The binder covers a helical surface of the DUF4351 domain-containing protein from Chroococcales, where valine, alanine and leucine side chains lie between charged residues. The binder is a nanobody, and residues are numbered sequentially along each chain. All structures and outcomes here are computed, not measured.

Target: MERGKEIGELRGMERGKEIGVLEKSRDAIKTVLTVRFGEISSEIEEIIGKMTNPTILEELLKLAATANSLAEFRQSLARIQ

Starting design: QVQLVESGGGLVQAGGSLRLSCAASGSISDDAPMGWYRQAPGKQRELVAAIYFGDIIIYADSVKGRFTLSRDNAKNTVYLQMNSLKPEDTAVYYCNVINNGEYWGQGTQVTVSS

Co-folded model of the target and the binder:
Amino acid sequence: MERGKEIGELRGMERGKEIGVLEKSRDAIKTVLTVRFGEISSEIEEIIGKMTNPTILEELLKLAATANSLAEFRQSLARIQ
Amino acid sequence: QVQLVESGGGLVQAGGSLRLSCAASGSISDDAPMGWYRQAPGKQRELVAAIYFGDIIIYADSVKGRFTLSRDNAKNTVYLQMNSLKPEDTAVYYCNVINNGEYWGQGTQVTVSS
């Protein structure tokens, strides 16, 4: 069925964009933290890597960009979990 | 080294518009994070809008729907279109780039009168 295959391909492309946005958001948070504060712990990387809510990741990116220290970021991250 | 040249600030009446530009010179990657922060007197610097890895754009809640960030990769320049300006948008606006470190512009004053 050509119509069903075309719809399935469009759905797959939309899903791929959603996954790509999540991955880029996680990478952005890690990049900002690393540039501002240096190496980040595997604990922080694991917590960020498990997050699938793009709104939470956006808030974490804002926090990573504005936090005064890695400890401040970690406290905020703990409250979100 | 990265140098940032900001322009477009000024005085505008509430409800008006301004467009800020920030051109990065020097060697930066095409997807280097770039954006705008602002600081009003007596307040902490806050994020306004930034683009990460070429397509992740974030906005402060207070500016969503009024401000639009765009980027011209050929010129390593970001633009901040500021519409429906309010007196509380009054601040010094700073351009920021992350490229093997964090770089800041000198700041451009935006003043919104009622």
């Amino acid at each position: 069925m050509e119509r069903g295959k075309e719809i399935g391909e469009l759905r797959g492309m939309e899903r791929g964009k959603e996954i790509g946005v999540l991955e880029k958001s996680r990478d952005a948070i890690k990049t900002v933290l690393t540039v501002r504060f240096g190496e980040i712990s595997s604990e922080i990387e694991e917590i960020i890597g498990k997050m699938t809510n793009p709104t939470i990741l956006e808030e974490l990116l804002k926090l990573a960009a504005t936090a005064n220290s890695l400890a401040e970021f970690r406290q905020s991250l703990a409250r979100i979990q | 080294q990265v140098q940032l040249v900001e322009s477009g600030g000024g005085l505008v009446q509430a409800g008006g518009s301004l467009r800020l530009s920030c051109a990065a010179s020097g060697s930066i990657s095409d997807d280097a994070p770039m954006g705008w922060y602002r600081q009003a007197p007596g307040k902490q610097r806050e994020l306004v809008a930034a683009i990460y890895f070429g397509d992740i754009i974030i906005y402060a809640d207070s500016v969503k729907g009024r401000f639009t960030l765009s980027r011209d990769n050929a010129k390593n320049t970001v633009y901040l279109q500021m519409n429906s300006l309010k007196p509380e948008d009054t601040a010094v606006y700073y351009c920021n780039v992350i490229n093997n470190g964090e770089y800041w512009g000198q700041g451009t004053q935006v003043t919104v009168s009622s």

## Round 1

Relative to the starting design, Y52→N, F53→Y, I58→T and G101→V greatly weaken the predicted association. In CDR2, Y52 originally rests against target A28, V32 and L61, and I58 against target E58, L61 and K62. Smaller polar replacements may strip away nonpolar contact, but the variant has no reliable placement to confirm this.

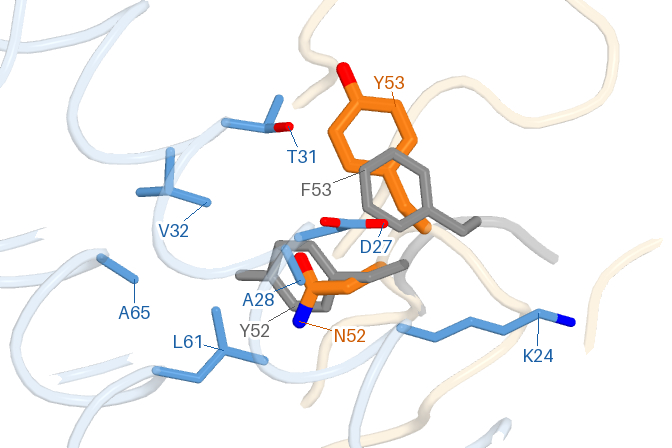
Y52→N and F53→Y are laid onto the earlier pose near target A28, V32 and L61, with old side chains gray, new ones orange and target residues blue. Here and below, any dashes link polar atoms that lie close in one sampled model; the text follows the consensus of the predictions, so the two can differ.

## Round 2

The variant with Y52→W, I56→Y, I58→V and E102→W is set against the running best, and its predicted binding is far inferior. Larger rings replace side chains that meet target V32 and L61 (Y52), V21 and K24 (I56), and V35 (E102). Crowding is plausible, though the modelled pose is too uncertain to tell.

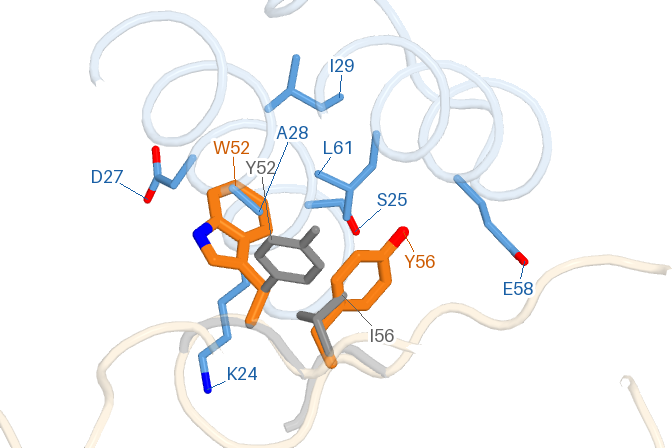
Y52→W and I56→Y are laid onto the earlier pose near target K24, A28 and L61.

## Round 3

After F53→T, Y59→E and I98→M, the binder is predicted to bind much more tightly, and this variant becomes the running best. In CDR3, I98 only grazes target V32 and V35, whereas the longer, flexible methionine lies against both and reaches R36. Binder E102 also gains a salt bridge to R36.

T53 keeps target A28 but gives up D27 and T31, and binder E59 loses the backbone hydrogen bond to target K62. Binder Y52 trades target A28 for A65, and D55 loses its salt bridge to target K24. This round alone cannot apportion the credit.

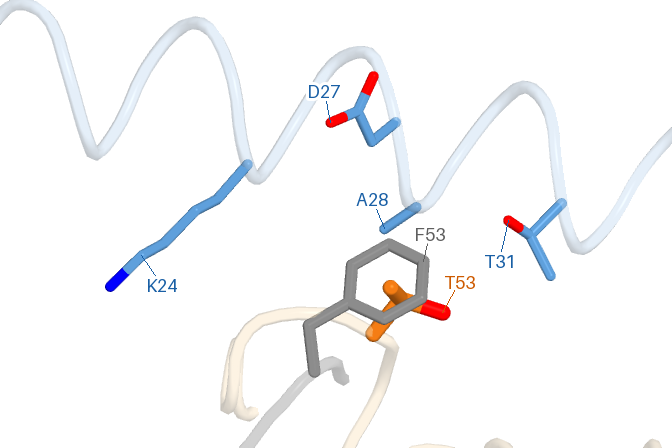
F53→T is shown with target K24, D27, A28 and T31.

## Round 4

Together, I56→K, I58→V, M98→I and G101→L are predicted to make the binder bind much worse. K56 puts a positive charge where isoleucine touches target K24, and I98 shortens the side chain that reaches target R36. Either could hurt, but no dependable pose emerges.

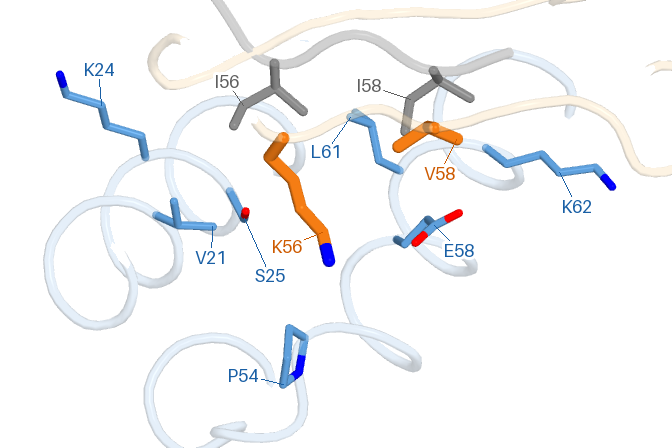
I58→V and I56→K are shown with target K24, E58, L61 and K62.

## Round 5

With T53→F, the predicted hold on the target loosens greatly. Threonine contacts only target A28, while the ring spreads over K24, D27, A28 and T31. However, binder Y52 leaves target A65, and framework Y37 loses its hydrogen bond to the A65 backbone. The bulkier side chain may shift the binder out of a better fit despite touching more of the target.

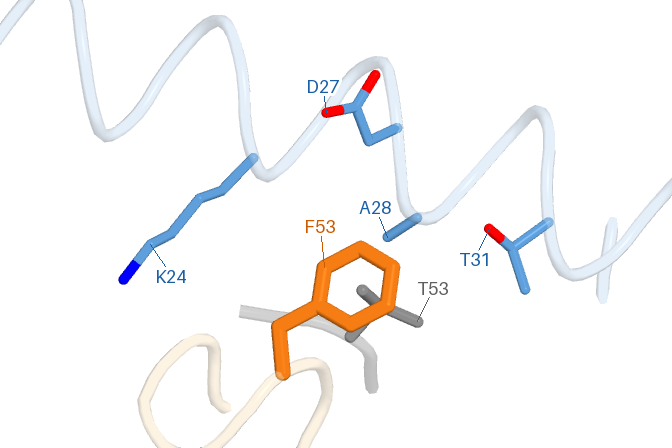
T53→F is shown with target K24, D27, A28 and T31.

## Round 6

Relative to the running best, T53→I, M98→Y and G101→I greatly weaken the predicted association. All three add bulk, beside target A28, the V32–V35–R36 patch and V35 respectively. The variant cannot be placed with confidence, so the cause is unresolved.

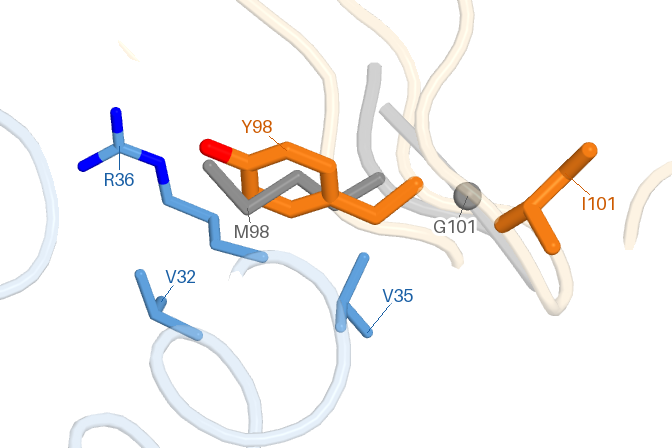
M98→Y and G101→I are shown with target V32, V35 and R36.

## Round 7

The E102→Q variant is set against the running best, and its predicted binding is inferior. Glutamate forms a salt bridge with target R36, whereas neutral glutamine only brushes V35 and R36. Because the two are similar in size, the negative charge is probably what matters.

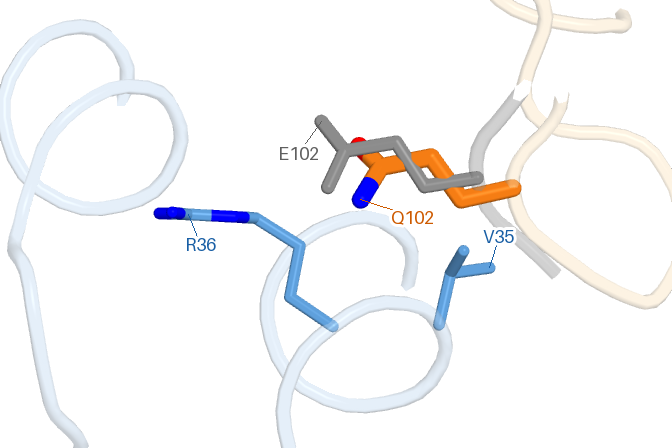
E102→Q is shown with target V35 and R36.

## Round 8

After G54→D, I56→V, M98→F and G101→D, the binder is expected to bind much more loosely. V56 keeps target K24 and adds S25, D54 makes no lasting contact, and D101 only skims target V35. F98 covers target V32 and V35 but misses R36, and binder E102 loses its salt bridge there. Losing both contacts with R36 may account for much of the decline.

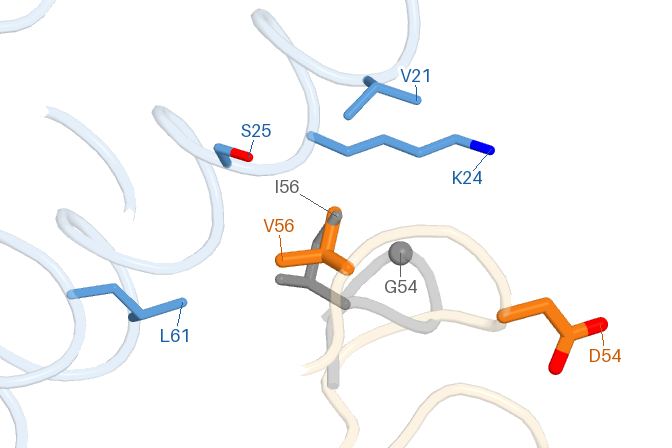
I56→V and G54→D are shown with target V21, K24, S25 and L61.

## Round 9

Together, I58→V, E59→Y, M98→I and N100→G are predicted to make the binder bind worse. V58 keeps the isoleucine's contacts, and position 100 stays off the target. Y59 regains the backbone hydrogen bond to target K62, which also pairs with binder D61, although D61 now sits near the like-charged target E59. I98 falls short of target R36, a loss that may outweigh the gains.

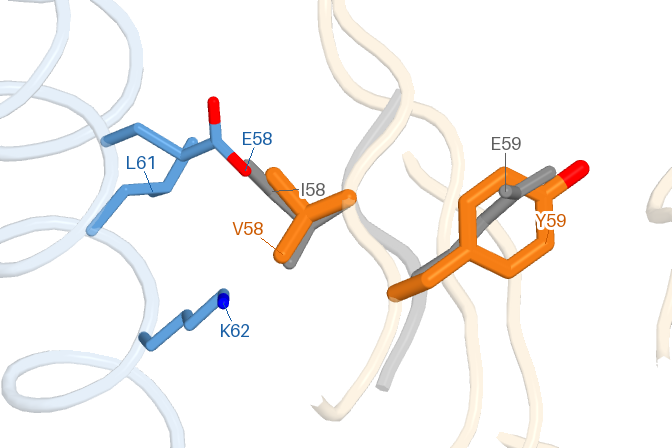
I58→V and E59→Y are shown with target E58, L61 and K62.

## Round 10

With Y52→I, T53→S, M98→W and G101→I, the predicted hold loosens greatly. Position 52 loses the ring lying against target V32, L61 and A65, while position 98 gains a large, rigid one. This may disrupt the nonpolar center, but no trustworthy pose is available.

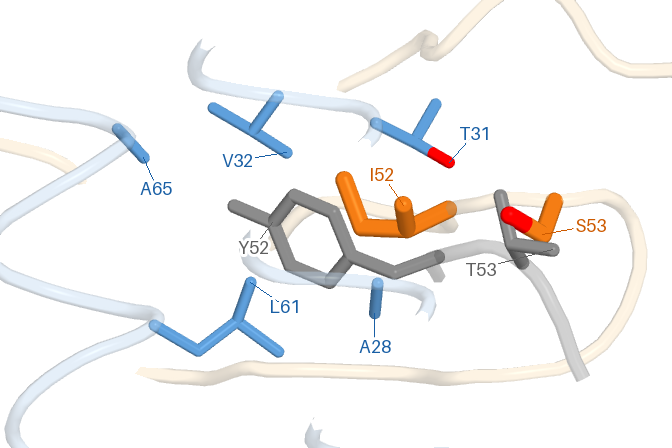
Y52→I and T53→S are shown with target A28, T31, V32, L61 and A65.

## Round 11

Relative to the running best, M98→I greatly weakens the predicted association. Isoleucine still meets target V32 and V35 but no longer reaches R36. This single change isolates the value of methionine, whose unbranched chain appears to follow the helix from the valines to the arginine.

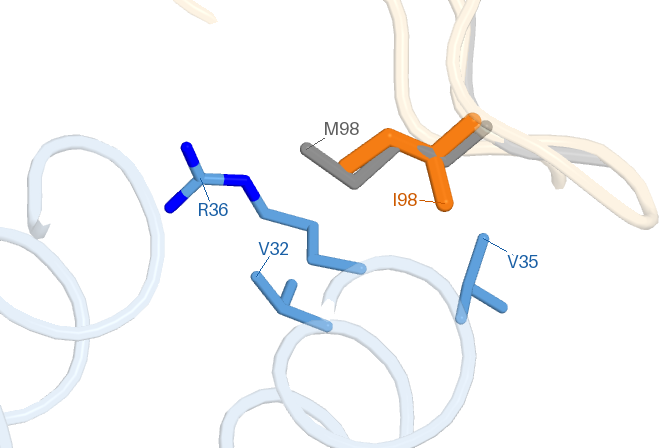
M98→I is shown with target V32, V35 and R36.

## Round 12

The variant with Y52→F, I58→V and M98→R is set against the running best, and its predicted binding is far inferior. The first two changes remove only a hydroxyl and a methyl group, while R98 brings positive charge to target V32, V35 and R36. Repulsion is a reasonable inference, though the binder's placement is uncertain.

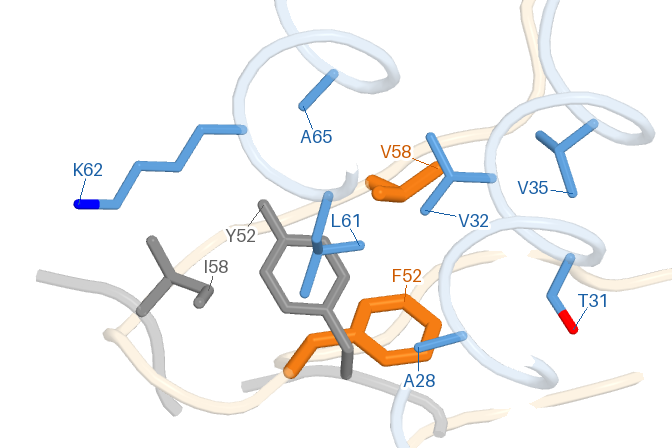
Y52→F and I58→V are shown with target V32, L61, K62 and A65.

## Round 13

After I56→L, E59→D and M98→N, the binder is predicted to bind much more loosely. The changes near target K24 and K62 are conservative, but N98 offers a short, polar side chain to the target's valines. That mismatch is a plausible cause, with no reliable pose to check it against.

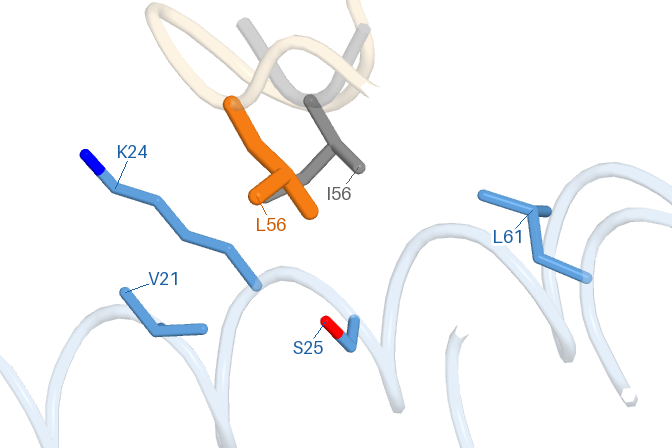
I56→L is shown with target V21, K24, S25 and L61.

## Round 14

Together, T53→I, G54→W, M98→F and E102→W are predicted to make the binder bind much worse. Bulk is added near target A28 and K24, and both residues that engage target R36 become aromatic. The salt bridge is no longer possible, and the model finds no convincing arrangement.

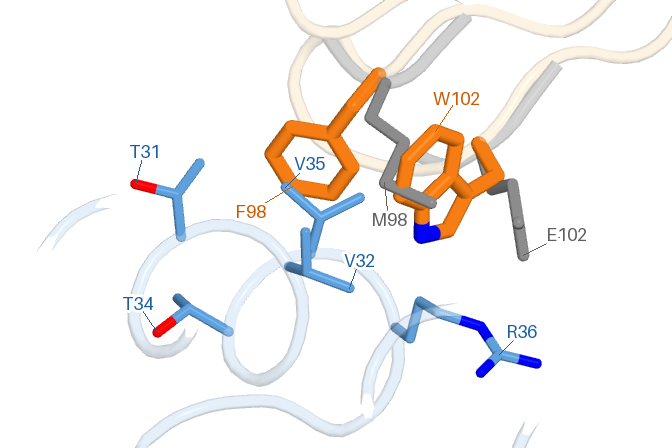
M98→F and E102→W are laid onto the earlier pose near target V32, V35 and R36.

## Round 15

With Y52→F, the predicted hold tightens, and this variant becomes the running best. The ring keeps target V32, L61 and A65, a nonpolar patch that probably suits it better without the hydroxyl. Binder Y37 exchanges its hydrogen bond to the A65 backbone for close contact with target A65 and T66.

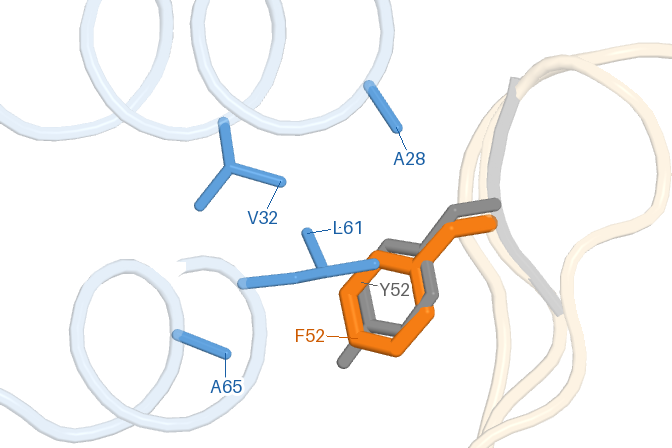
Y52→F is shown with target A28, V32, L61 and A65.

## Round 16

Relative to the running best, F52→L, G101→Y and E102→N greatly weaken the predicted association. Leucine offers less surface to target V32, L61 and A65, tyrosine adds bulk near V35, and asparagine has no charge to pair with R36. The pose is unreliable, and these effects cannot be separated.

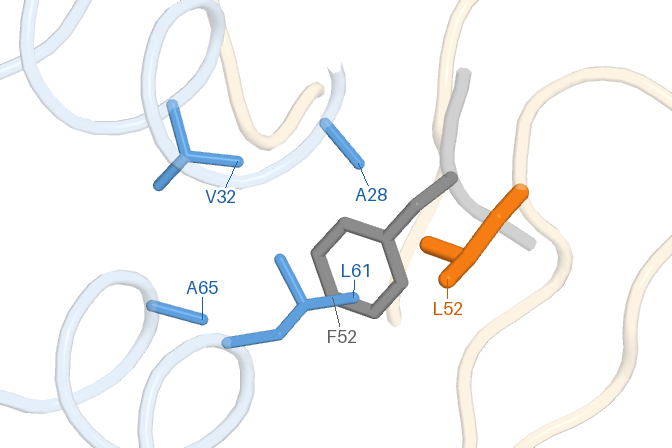
F52→L is laid onto the earlier pose near target A28, V32, L61 and A65.

## Round 17

The D30→S variant is set against the running best, and its predicted binding is about the same. Neither side chain at this CDR1 position makes a consistent contact with the target. The running best keeps D30.

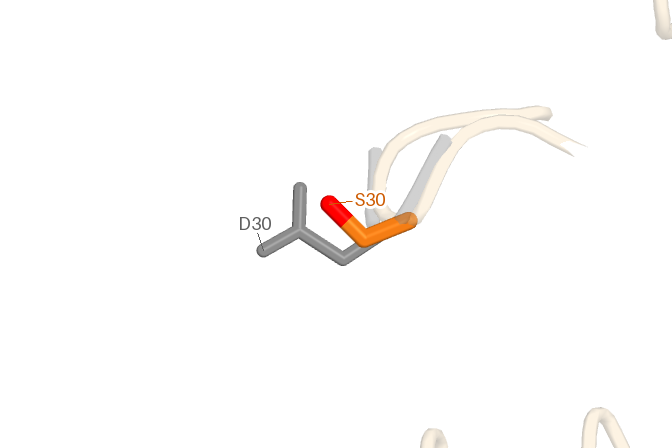
D30→S is shown, with no target residue close enough to draw.

## Round 18

After D31→N, I58→V, E59→Y and G101→K, the binder is predicted to bind more tightly, and all four changes are kept. V58 retains target E58 and K62 but leaves L61. N31 stays clear of the target, while Y59 and K101 only graze target K62 and V35 respectively.

The new contacts arise elsewhere: binder T53 meets target T31, and framework D61 and K64 form salt bridges with target K62 and E58. These may explain the gain, though no single change can be credited.

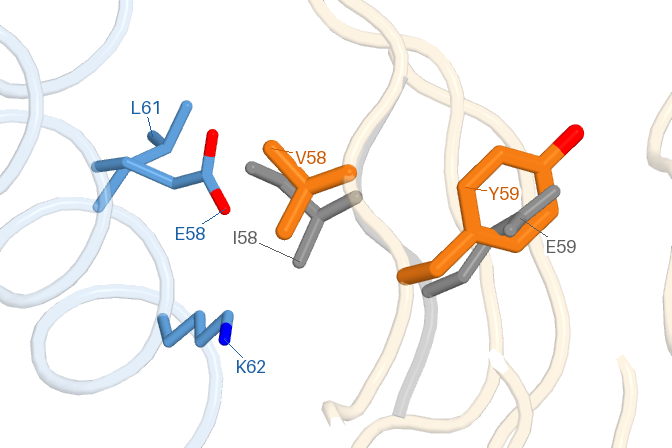
I58→V and E59→Y are shown with target E58, L61 and K62.

## What the target favors

The round 18 design is the best overall, with a confidently modelled interface and far better predicted binding than the start. It differs from the start by D31→N, Y52→F, F53→T, I58→V, I98→M and G101→K.

Final design: QVQLVESGGGLVQAGGSLRLSCAASGSISDNAPMGWYRQAPGKQRELVAAIFTGDIIVYADSVKGRFTLSRDNAKNTVYLQMNSLKPEDTAVYYCNVMNNKEYWGQGTQVTVSS

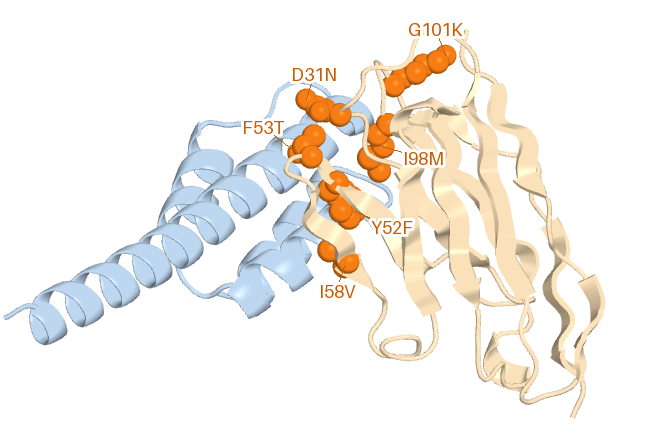
The whole final complex is shown with the target pale blue, the binder pale orange and side chains that differ from the start as orange spheres.

The predictions favor a nonpolar center with matched charges around it. On the binder, that means phenylalanine at 52 against target V32, L61 and A65, and methionine at 98 reaching across target V32 and V35 to R36. They also favor a compact threonine at 53 and a negative charge at 102 to pair with R36. Single changes support each of these choices.

Less directly tested support comes from binder Y37 on target A65 and T66, I56 on target K24 and S25, and V58 on target E58 and K62. The salt bridges from binder D61 and K64 complete the edge, although each also lies near a like charge.

The predictions argue against phenylalanine at 53, neutralizing 102 and replacing M98. Variants with a nonaromatic residue or tryptophan at 52 also fare poorly, though always alongside other changes.